Mutational analysis of an antibody Fv against a helix-turn-helix DNA binding protein

Target sequence: MAENMHTHAARDDGEDLLTTTEAASLVRISRSTLFRAVEAGKITPLRTPGGHFRFRRSDVLAMLKVGA

Starting Fv: VH: QVKLVQSGAEVKKPGASVKVSCKASGYTLTDYPIAWVRQAPGQGLEWIGEIDPKKGETNYAQKFQGRATMTADTSTSTVYMELSSLRSEDTAVYYCARQSRFFNYFKVWGQGTTVTVSS VL: DIQMTQSPSSLSASVGDRVTITCQASQDISHFLNWYQQKPGKAPKLLIYYADILQSGVPSRFSGSGSGTDYTFTISSLQPEDIATYYCQQTFRTPYTFGGGTKVEIK

Predicted complex (target, then binder):
Amino acid sequence: MAENMHTHAARDDGEDLLTTTEAASLVRISRSTLFRAVEAGKITPLRTPGGHFRFRRSDVLAMLKVGA
Amino acid sequence: QVKLVQSGAEVKKPGASVKVSCKASGYTLTDYPIAWVRQAPGQGLEWIGEIDPKKGETNYAQKFQGRATMTADTSTSTVYMELSSLRSEDTAVYYCARQSRFFNYFKVWGQGTTVTVSS
Amino acid sequence: DIQMTQSPSSLSASVGDRVTITCQASQDISHFLNWYQQKPGKAPKLLIYYADILQSGVPSRFSGSGSGTDYTFTISSLQPEDIATYYCQQTFRTPYTFGGGTKVEIK
């Protein structure tokens, strides 16, 4: 299942994969603000085998660095 | 403003083909997939398929595989859906819709194109 | 293909009533569930995406909930302008199938 006919599966690469709630909490934004960032292409979610969104911790923190 | 404008109504005989156009404006066509959805009179919505205009990649519901062909012309910001071997049950309003990137919702819709197939 | 079973197919309610519409997917769709409103002669209008996120500009009386295979759409206080047919749609995987629709009328 993919955005624009393309999928990203959650990966076990040793990096923490955050849930939507965890990602939003990490950078102290609302769930709605996080989803707005996803819609704008500012962060690209991963998906678990069960289809749930996950976020790389590094990507979430990078949103702070870009001034988001 | 973001808009999708479709070609006008068509009347066809069984066995013919129809090609409906969907012109995008207010955004870059290649940034989002376009889906096609139809609705027979008094019936619900039926997803036909989608095209990624950037790569030309398509994906069709099995019911339409082999009959539907979607193409994109990025130079005119237009996508097309062609349905061949028409039958009376293909009589419907055909919509194009812009598919969002990650949530795959359809916020922007064309006005619809009525296709009537009658013997 | 993922089948979407939407209930009821029609309902009639008074202004001010709470209205509830359900959709059941034939398999887990992980919140990839959208709700649309359609009035006669018009294209569908997106109300809710990802099961419970209200689209910008949509009145707060509309809400969505659910998870897994079972999803619910609620109008907290039905208004005359809410006369329409409502559809769910799963977007977990293609084909992105719709429920059969629920026609909502005012008594």
């Amino acid at each position: 299942m993919a955005e624009n006919m393309h999928t990203h599966a959650a990966r076990d690469d040793g990096e923490d994969l955050l849930t939507t709630t965890e990602a939003a909490s990490l950078v102290r934004i609302s769930r709605s603000t996080l989803f707005r960032a996803v819609e704008a292409g500012k962060i690209t979610p991963l998906r678990t085998p069960g289809g749930h969104f996950r976020f790389r911790r590094s990507d979430v923190l990078a949103m702070l660095k870009v001034g988001a | 403003q973001v808009k999708l404008v479709q070609s006008g109504a068509e009347v066809k005989k069984p066995g013919a083909s129809v090609k409906v156009s969907c012109k995008a404006s207010g955004y870059t066509l290649t940034d989002y997939p376009i889906a096609w959805v139809r609705q027979a009179p008094g019936q619900g919505l039926e997803w036909i398929g989608e095209i990624d205009p950037k790569k030309g990649e398509t994906n069709y519901a099995q019911k339409f595989q082999g009959r539907a062909t979607m193409t994109a012309d990025t130079s005119t910001s237009t996508v097309y859906m062609e349905l061949s071997s028409l039958r009376s049950e293909d009589t419907a309003v055909y919509y194009c819709a812009r598919q969002s990137r990650f949530f795959n919702y359809f916020k922007v819709w064309g006005q619809g194109t009525t296709v009537t197939v009658s013997s | 293909d993922i089948q979407m079973t939407q209930s009821p197919s029609s309902l009639s309610a008074s202004v001010g009533d709470r209205v509830t519409i359900t959709c059941q997917a034939s398999q887990d769709i992980s919140h990839f569930l959208n709700w649309y409103q359609q009035k006669p002669g018009k294209a569908p209008k997106l109300l809710i995406y990802y099961a419970d996120i209200l689209q910008s500009g949509v009145p707060s009386r509309f809400s969505g909930s659910g998870s897994g295979t079972d999803y619910t759409f609620t109008i907290s206080s039905l208004q005359p302008e809410d006369i329409a047919t409502y559809y769910c749609q799963q977007t977990f995987r293609t084909p992105y199938t719709f429920g059969g629709g629920t026609k909502v009328e005012i008594k």

The site on this helix-turn-helix protein comprised helical residues R31, F35, R36, V38 and E39, strand residues R47, G51, H52 and F53, and loop residues T44, P45, P49 and G50. Antibody residues are marked HC (heavy chain) or LC (light chain) and numbered sequentially along each chain. All structures and outcomes were computed, and none was measured. Each mutant was compared with the parent sequence, the best design up to that point. The starting Fv could not be placed reliably on the target.

(1) HC E50I removed a charge from CDR-H2, and LC Y50F removed a hydroxyl from CDR-L2. Neither original residue had assignable contacts. The pair was predicted to be deleterious and was discarded. The binding mode remained uncertain, leaving no structural explanation.

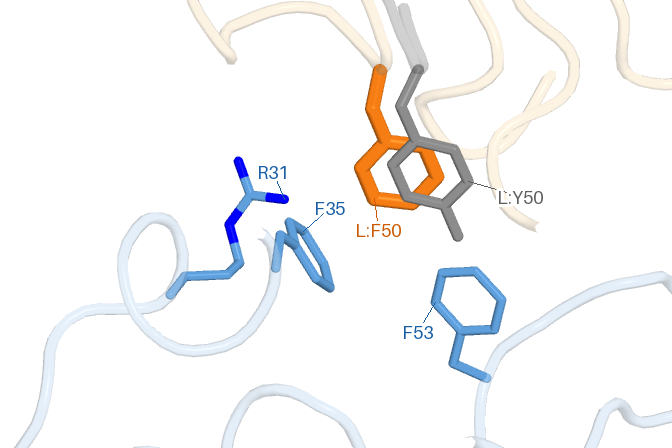
LC Y50F near target R31, F35 and F53, with the old side chain gray, the new one orange and target residues blue. The close-ups each come from a single predicted structure, whose polar contacts are dashed; the text follows the consensus of the predictions, so the two can differ.

(2) HC D31N and HC P33L in CDR-H1 were combined with LC T91I in CDR-L3, again at positions with no known contacts. This mutant was predicted to bind worse, so the parent stayed. Its placement was also too uncertain to suggest a cause.

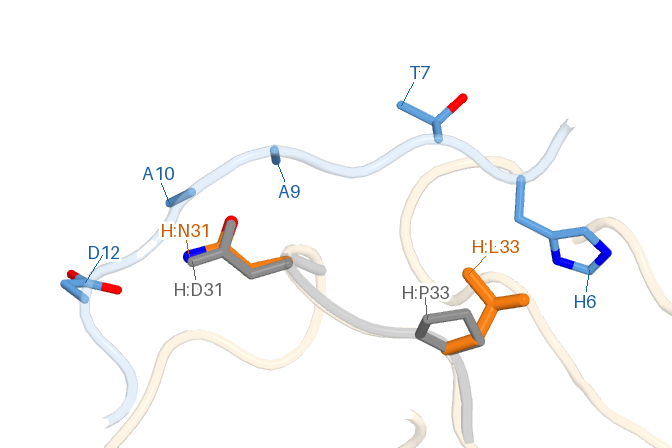
HC P33L and D31N near target H6, T7, A9, A10 and D12, with the parent superposed on the mutant's pose.

(3) HC F102H in CDR-H3 and LC S30V in CDR-L1 replaced residues whose partners were likewise unresolved. Together they were predicted to strengthen binding, and both entered the parent sequence. A defined interface emerged, with HC H102 against target V38, P45 and F53, and LC V30 against target H52. Histidine may have suited the nonpolar patch as a compact ring, while valine offered more hydrophobic surface than serine, but their contributions could not be separated.

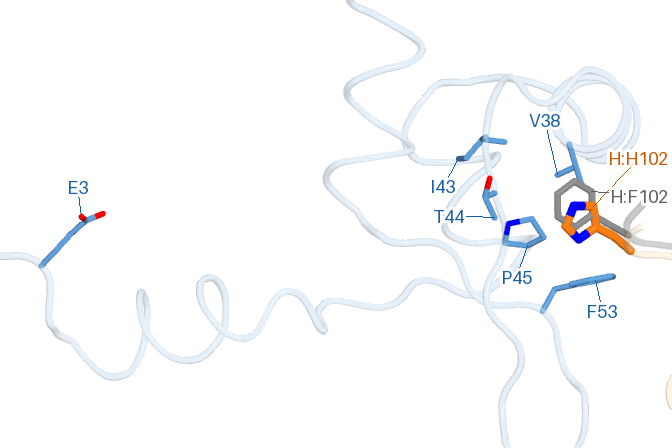
HC F102H with target E3, V38, I43, T44, P45 and F53.

(4) LC F32Y altered a ring resting against target R47 and F53, and LC F92L one that only grazed target R47, G50 and G51. The combination was predicted to be neutral and was not retained. LC Y32 hydrogen-bonded to target R47 and the G51 backbone while contacting G51 and F53, and LC L92 brushed the two glycines. The HC H102 backbone also bonded to target R47. The added bonds may merely have repaid the cost of displacing water.

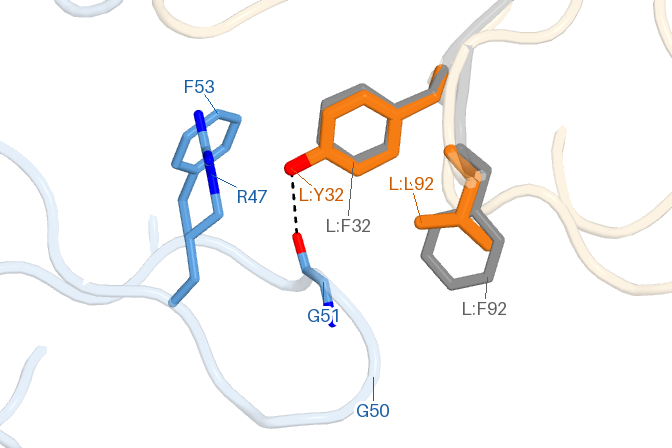
LC F32Y and F92L with target R47, G50, G51 and F53, the parent superposed on the mutant's pose.

(5) HC Y105D replaced a tyrosine that lay against target E39 and hydrogen-bonded to it. LC V30I and LC I53V changed residues touching target H52 and F35, respectively. Predicted binding was essentially unchanged, as was the parent. HC D105 put a negative charge near target E39, but LC I30 now also reached target G51, LC V53 touched target S32 and F35, and HC K107 met target E39. These additions may have offset the repulsion.

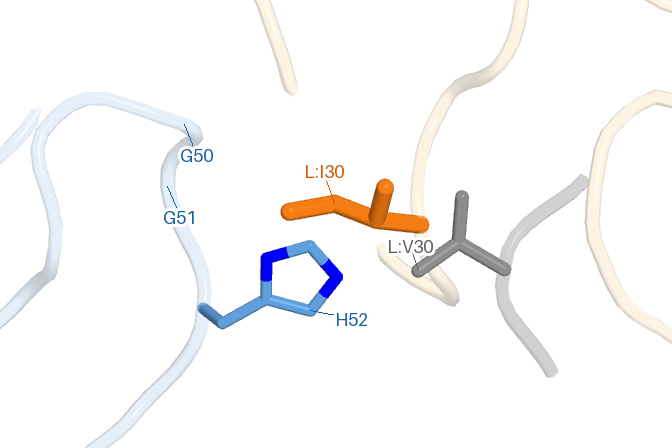
LC V30I with target G50, G51 and H52.

(6) LC I53Y enlarged a side chain in contact with target F35, and LC F92D introduced an acid where phenylalanine had skimmed target R47, G50 and G51. The mutant was predicted to bind far worse and was dropped. It no longer had a dependable pose. Crowding at the target helix or a poorly hydrated charge beside the glycines could have been responsible.

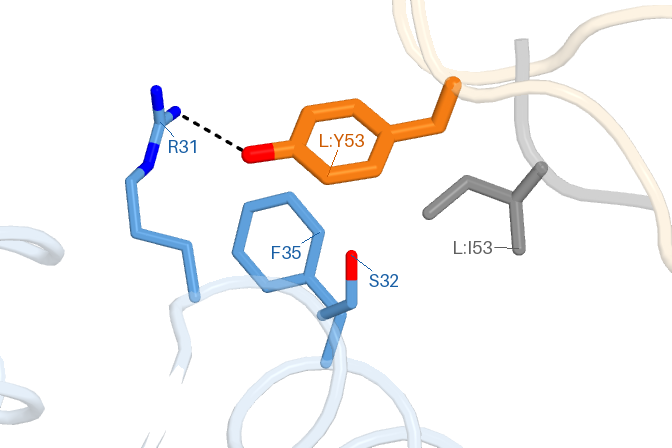
LC I53Y with target R31, S32 and F35.

(7) HC S100D changed a residue without persistent target contact, while LC D52E lengthened the salt-bridge partner of target R31. These mutations were predicted to weaken binding and were rejected. The salt bridge survived and HC D100 remained unengaged, so the contacts did not explain the loss.

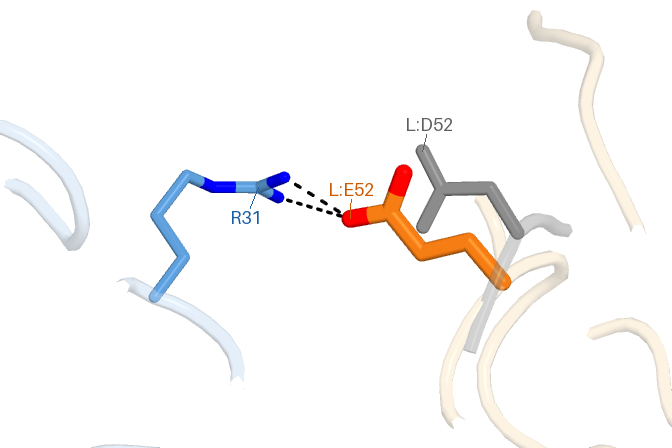
LC D52E with target R31.

(8) HC S100G removed the same noncontacting serine side chain, and LC F32E replaced the ring lying against target R47 and F53. The predicted effect was deleterious, and the parent was kept. The Fv could no longer be positioned with confidence. Glutamate might have paired with the arginine, but probably could not replace the aromatic packing; glycine may also have loosened CDR-H3.

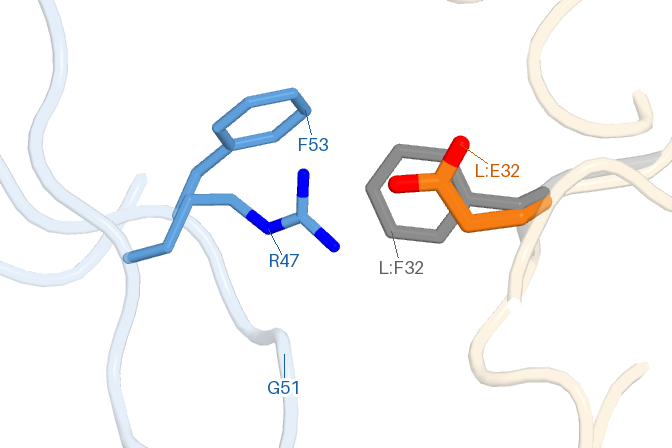
LC F32E with target R47, G51 and F53, the mutant superposed on the parent's pose.

(9) HC H102D and HC F103W altered adjacent rings, the first contacting target V38, P45 and F53 and the second target F35, V38 and F53. Binding was predicted to be greatly weakened, and neither mutation was kept. The defined binding mode disappeared. This hydrophobic patch may have resisted burial of a carboxylate, lacked room for an indole, or both.

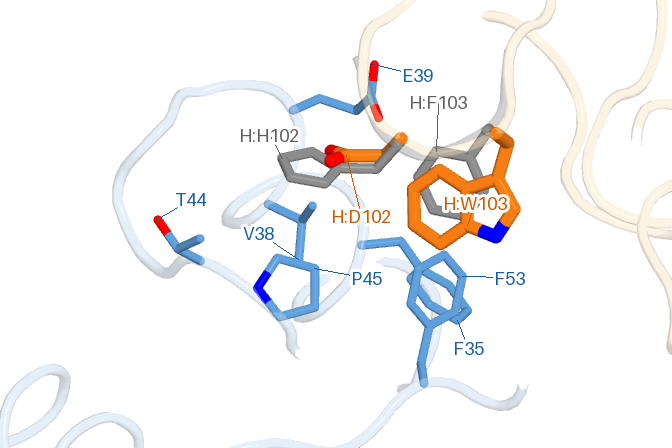
HC H102D and F103W with target F35, V38, E39, T44, P45 and F53, the mutant superposed on the parent's pose.

(10) HC Y105H replaced the tyrosine hydrogen-bonded to target E39, and LC F92L again shrank the residue at the fringe of target R47, G50 and G51. The pair was predicted to be beneficial and was carried forward. HC H105 lay against target E39 without the hydrogen bond, and LC L92 lightly touched target R47 and G51. The contacts offered no clear reason for the gain. The neutral result with LC F92L in mutant 4 hinted at the histidine, although neither mutation was tested alone.

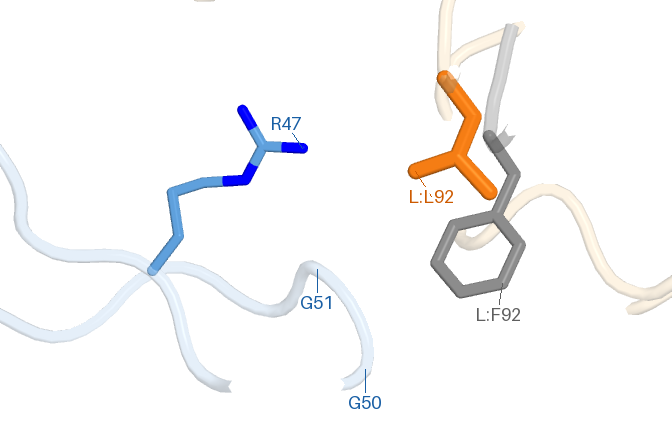
LC F92L with target R47, G50 and G51.

(11) HC R101K and HC F106L changed CDR-H3 residues with no lasting target contact, and LC H31Q changed one that just reached target R31. The mutant was predicted to bind better and became the parent sequence. LC Q31 hydrogen-bonded to target R31, plausibly because its flexible amide could present an acceptor to the arginine. HC H105 also gained a hydrogen bond to target E39. HC K101 and L106 remained out of contact, though they may have helped by shaping the loop.

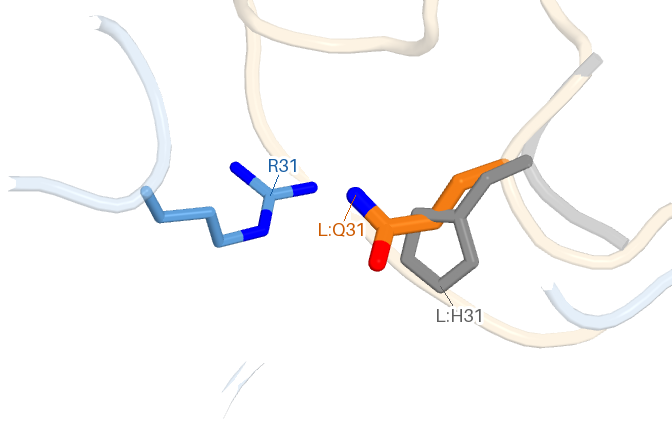
LC H31Q with target R31.

(12) LC F32W enlarged the ring against target R47 and F53, and LC L54F replaced a residue whose backbone hydrogen-bonded to target R36. They were predicted to weaken binding and were set aside. LC W32 kept its partners and bonded to the target G51 backbone, and LC I53 reached target S32. However, LC F54 only grazed target R36, and HC H102 lost target F53. The bulkier side chains may have shifted the fit.

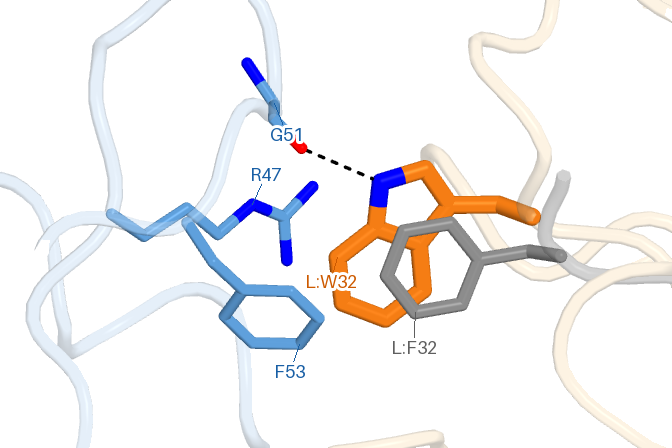
LC F32W with target R47, G51 and F53.

(13) HC H102F restored phenylalanine beside target V38, P45 and F53, while LC Y50F removed the hydroxyl from a ring touching target F35 and F53. This mutant was predicted to bind worse and was not adopted. Both rings kept their contacts, and HC F102 added target T44, so lost packing was not the explanation. In line with mutants 1 and 3, the more polar rings may have been preferable, but neither position was isolated.

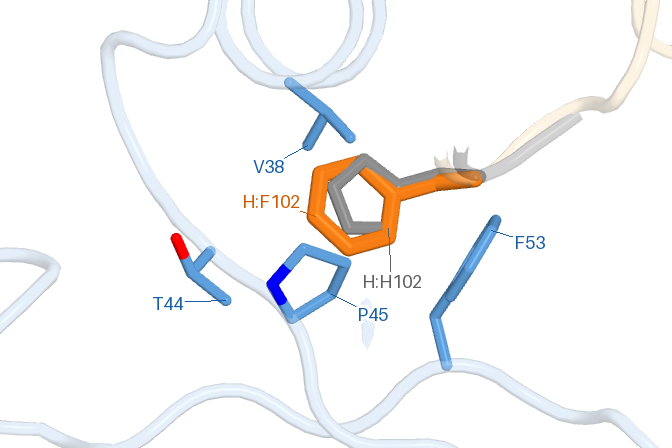
HC H102F with target V38, T44, P45 and F53.

(14) LC F32Y was revisited beside target R47 and F53, now with LC T91S at a position lacking stable contact. The pair was predicted to be neutral, leaving the parent in place. LC Y32 retained both partners, touched target G51 and bonded to its backbone, while LC S91 stayed unengaged. As in mutant 4, the hydroxyl appeared tolerated without bringing an advantage.

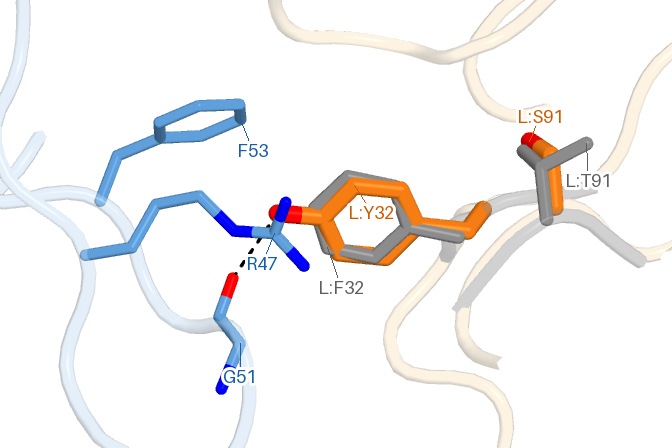
LC F32Y and T91S with target R47, G51 and F53.

(15) HC S100R replaced a serine now grazing target E39, HC F103L removed the ring contacting target F35, V38, E39 and F53, and LC L54I altered the residue backbone-bonded to target R36. The combination was predicted to be strongly deleterious and was discarded. HC R100 formed a salt bridge with target E39, HC K101 engaged target E39 and G41, and LC I54 kept the backbone bond. Yet HC L103 touched only target F35 and F53, LC Q31 lost its bond to target R31, and LC I53 parted from target R36. The new polar contacts probably could not compensate for these losses.

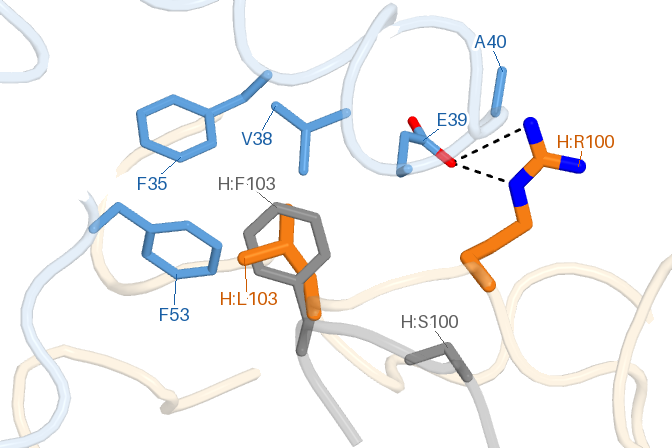
HC F103L and S100R with target F35, V38, E39, A40 and F53.

(16) LC V30A trimmed the side chain against target H52, LC L92F restored a ring near target R47, G50 and G51, and LC R93K replaced an arginine bonded to the target P49 backbone. Binding was predicted to be weaker, and the parent was retained. LC A30 only skimmed target G50, G51 and H52, LC F92 lay against target G50, and LC K93 made no consistent contact. HC K107 gained a salt bridge to target E39, but the hydrogen bonds of HC H105 and LC Q31 vanished. Shorter side chains may have loosened the hold on this edge of the site.

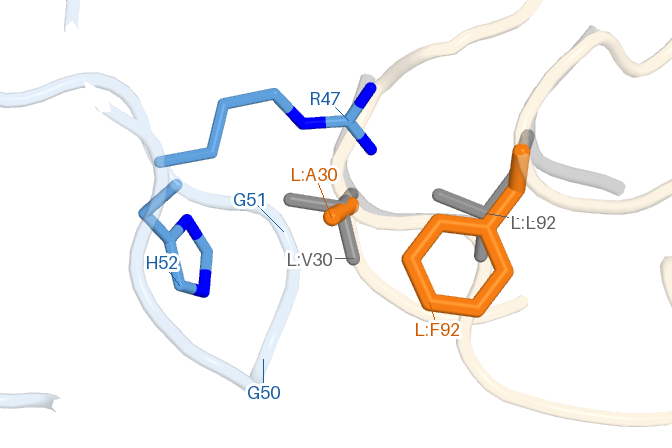
LC V30A and L92F with target R47, G50, G51 and H52.

The best design overall was mutant 11, carrying HC R101K, F102H, Y105H and F106L with LC S30V, H31Q and F92L. It had a confidently modelled interface and was predicted to bind far better than the starting Fv.

Final sequence: VH: QVKLVQSGAEVKKPGASVKVSCKASGYTLTDYPIAWVRQAPGQGLEWIGEIDPKKGETNYAQKFQGRATMTADTSTSTVYMELSSLRSEDTAVYYCARQSKHFNHLKVWGQGTTVTVSS VL: DIQMTQSPSSLSASVGDRVTITCQASQDIVQFLNWYQQKPGKAPKLLIYYADILQSGVPSRFSGSGSGTDYTFTISSLQPEDIATYYCQQTLRTPYTFGGGTKVEIK

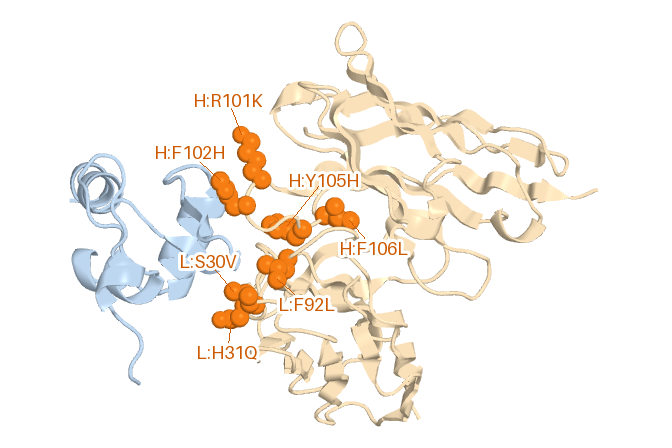
The final complex, with the target pale blue, the Fv pale orange and side chains differing from the start as orange spheres.

The predictions favored rings over the target's nonpolar patch of F35, V38, P45 and F53, supplied by HC H102, HC F103, LC Y50 and phenylalanine or tyrosine at LC 32, which also met target R47. Branched aliphatic residues suited the flanks, with valine or isoleucine at LC 30 against target H52 and at LC 53 against target F35. The rim took polar partners: LC Q31 and D52 for target R31, HC H105 for target E39 (also touched by LC Y49), the LC L54 backbone for target R36, and LC R93 for the target P49 backbone.

Because mutations were always combined, the cautions are provisional. The predictions disfavored mutants with acids at HC 102, LC 32 or LC 92, tryptophan at HC 103 or LC 32, tyrosine at LC 53, or phenylalanine at LC 50. The same held for shortening HC F103, LC V30 or LC R93, and for every replacement tried at HC S100 and LC L54. Overall, they favored preserving the aromatic core and its polar rim over adding hydrogen bonds or salt bridges at their expense.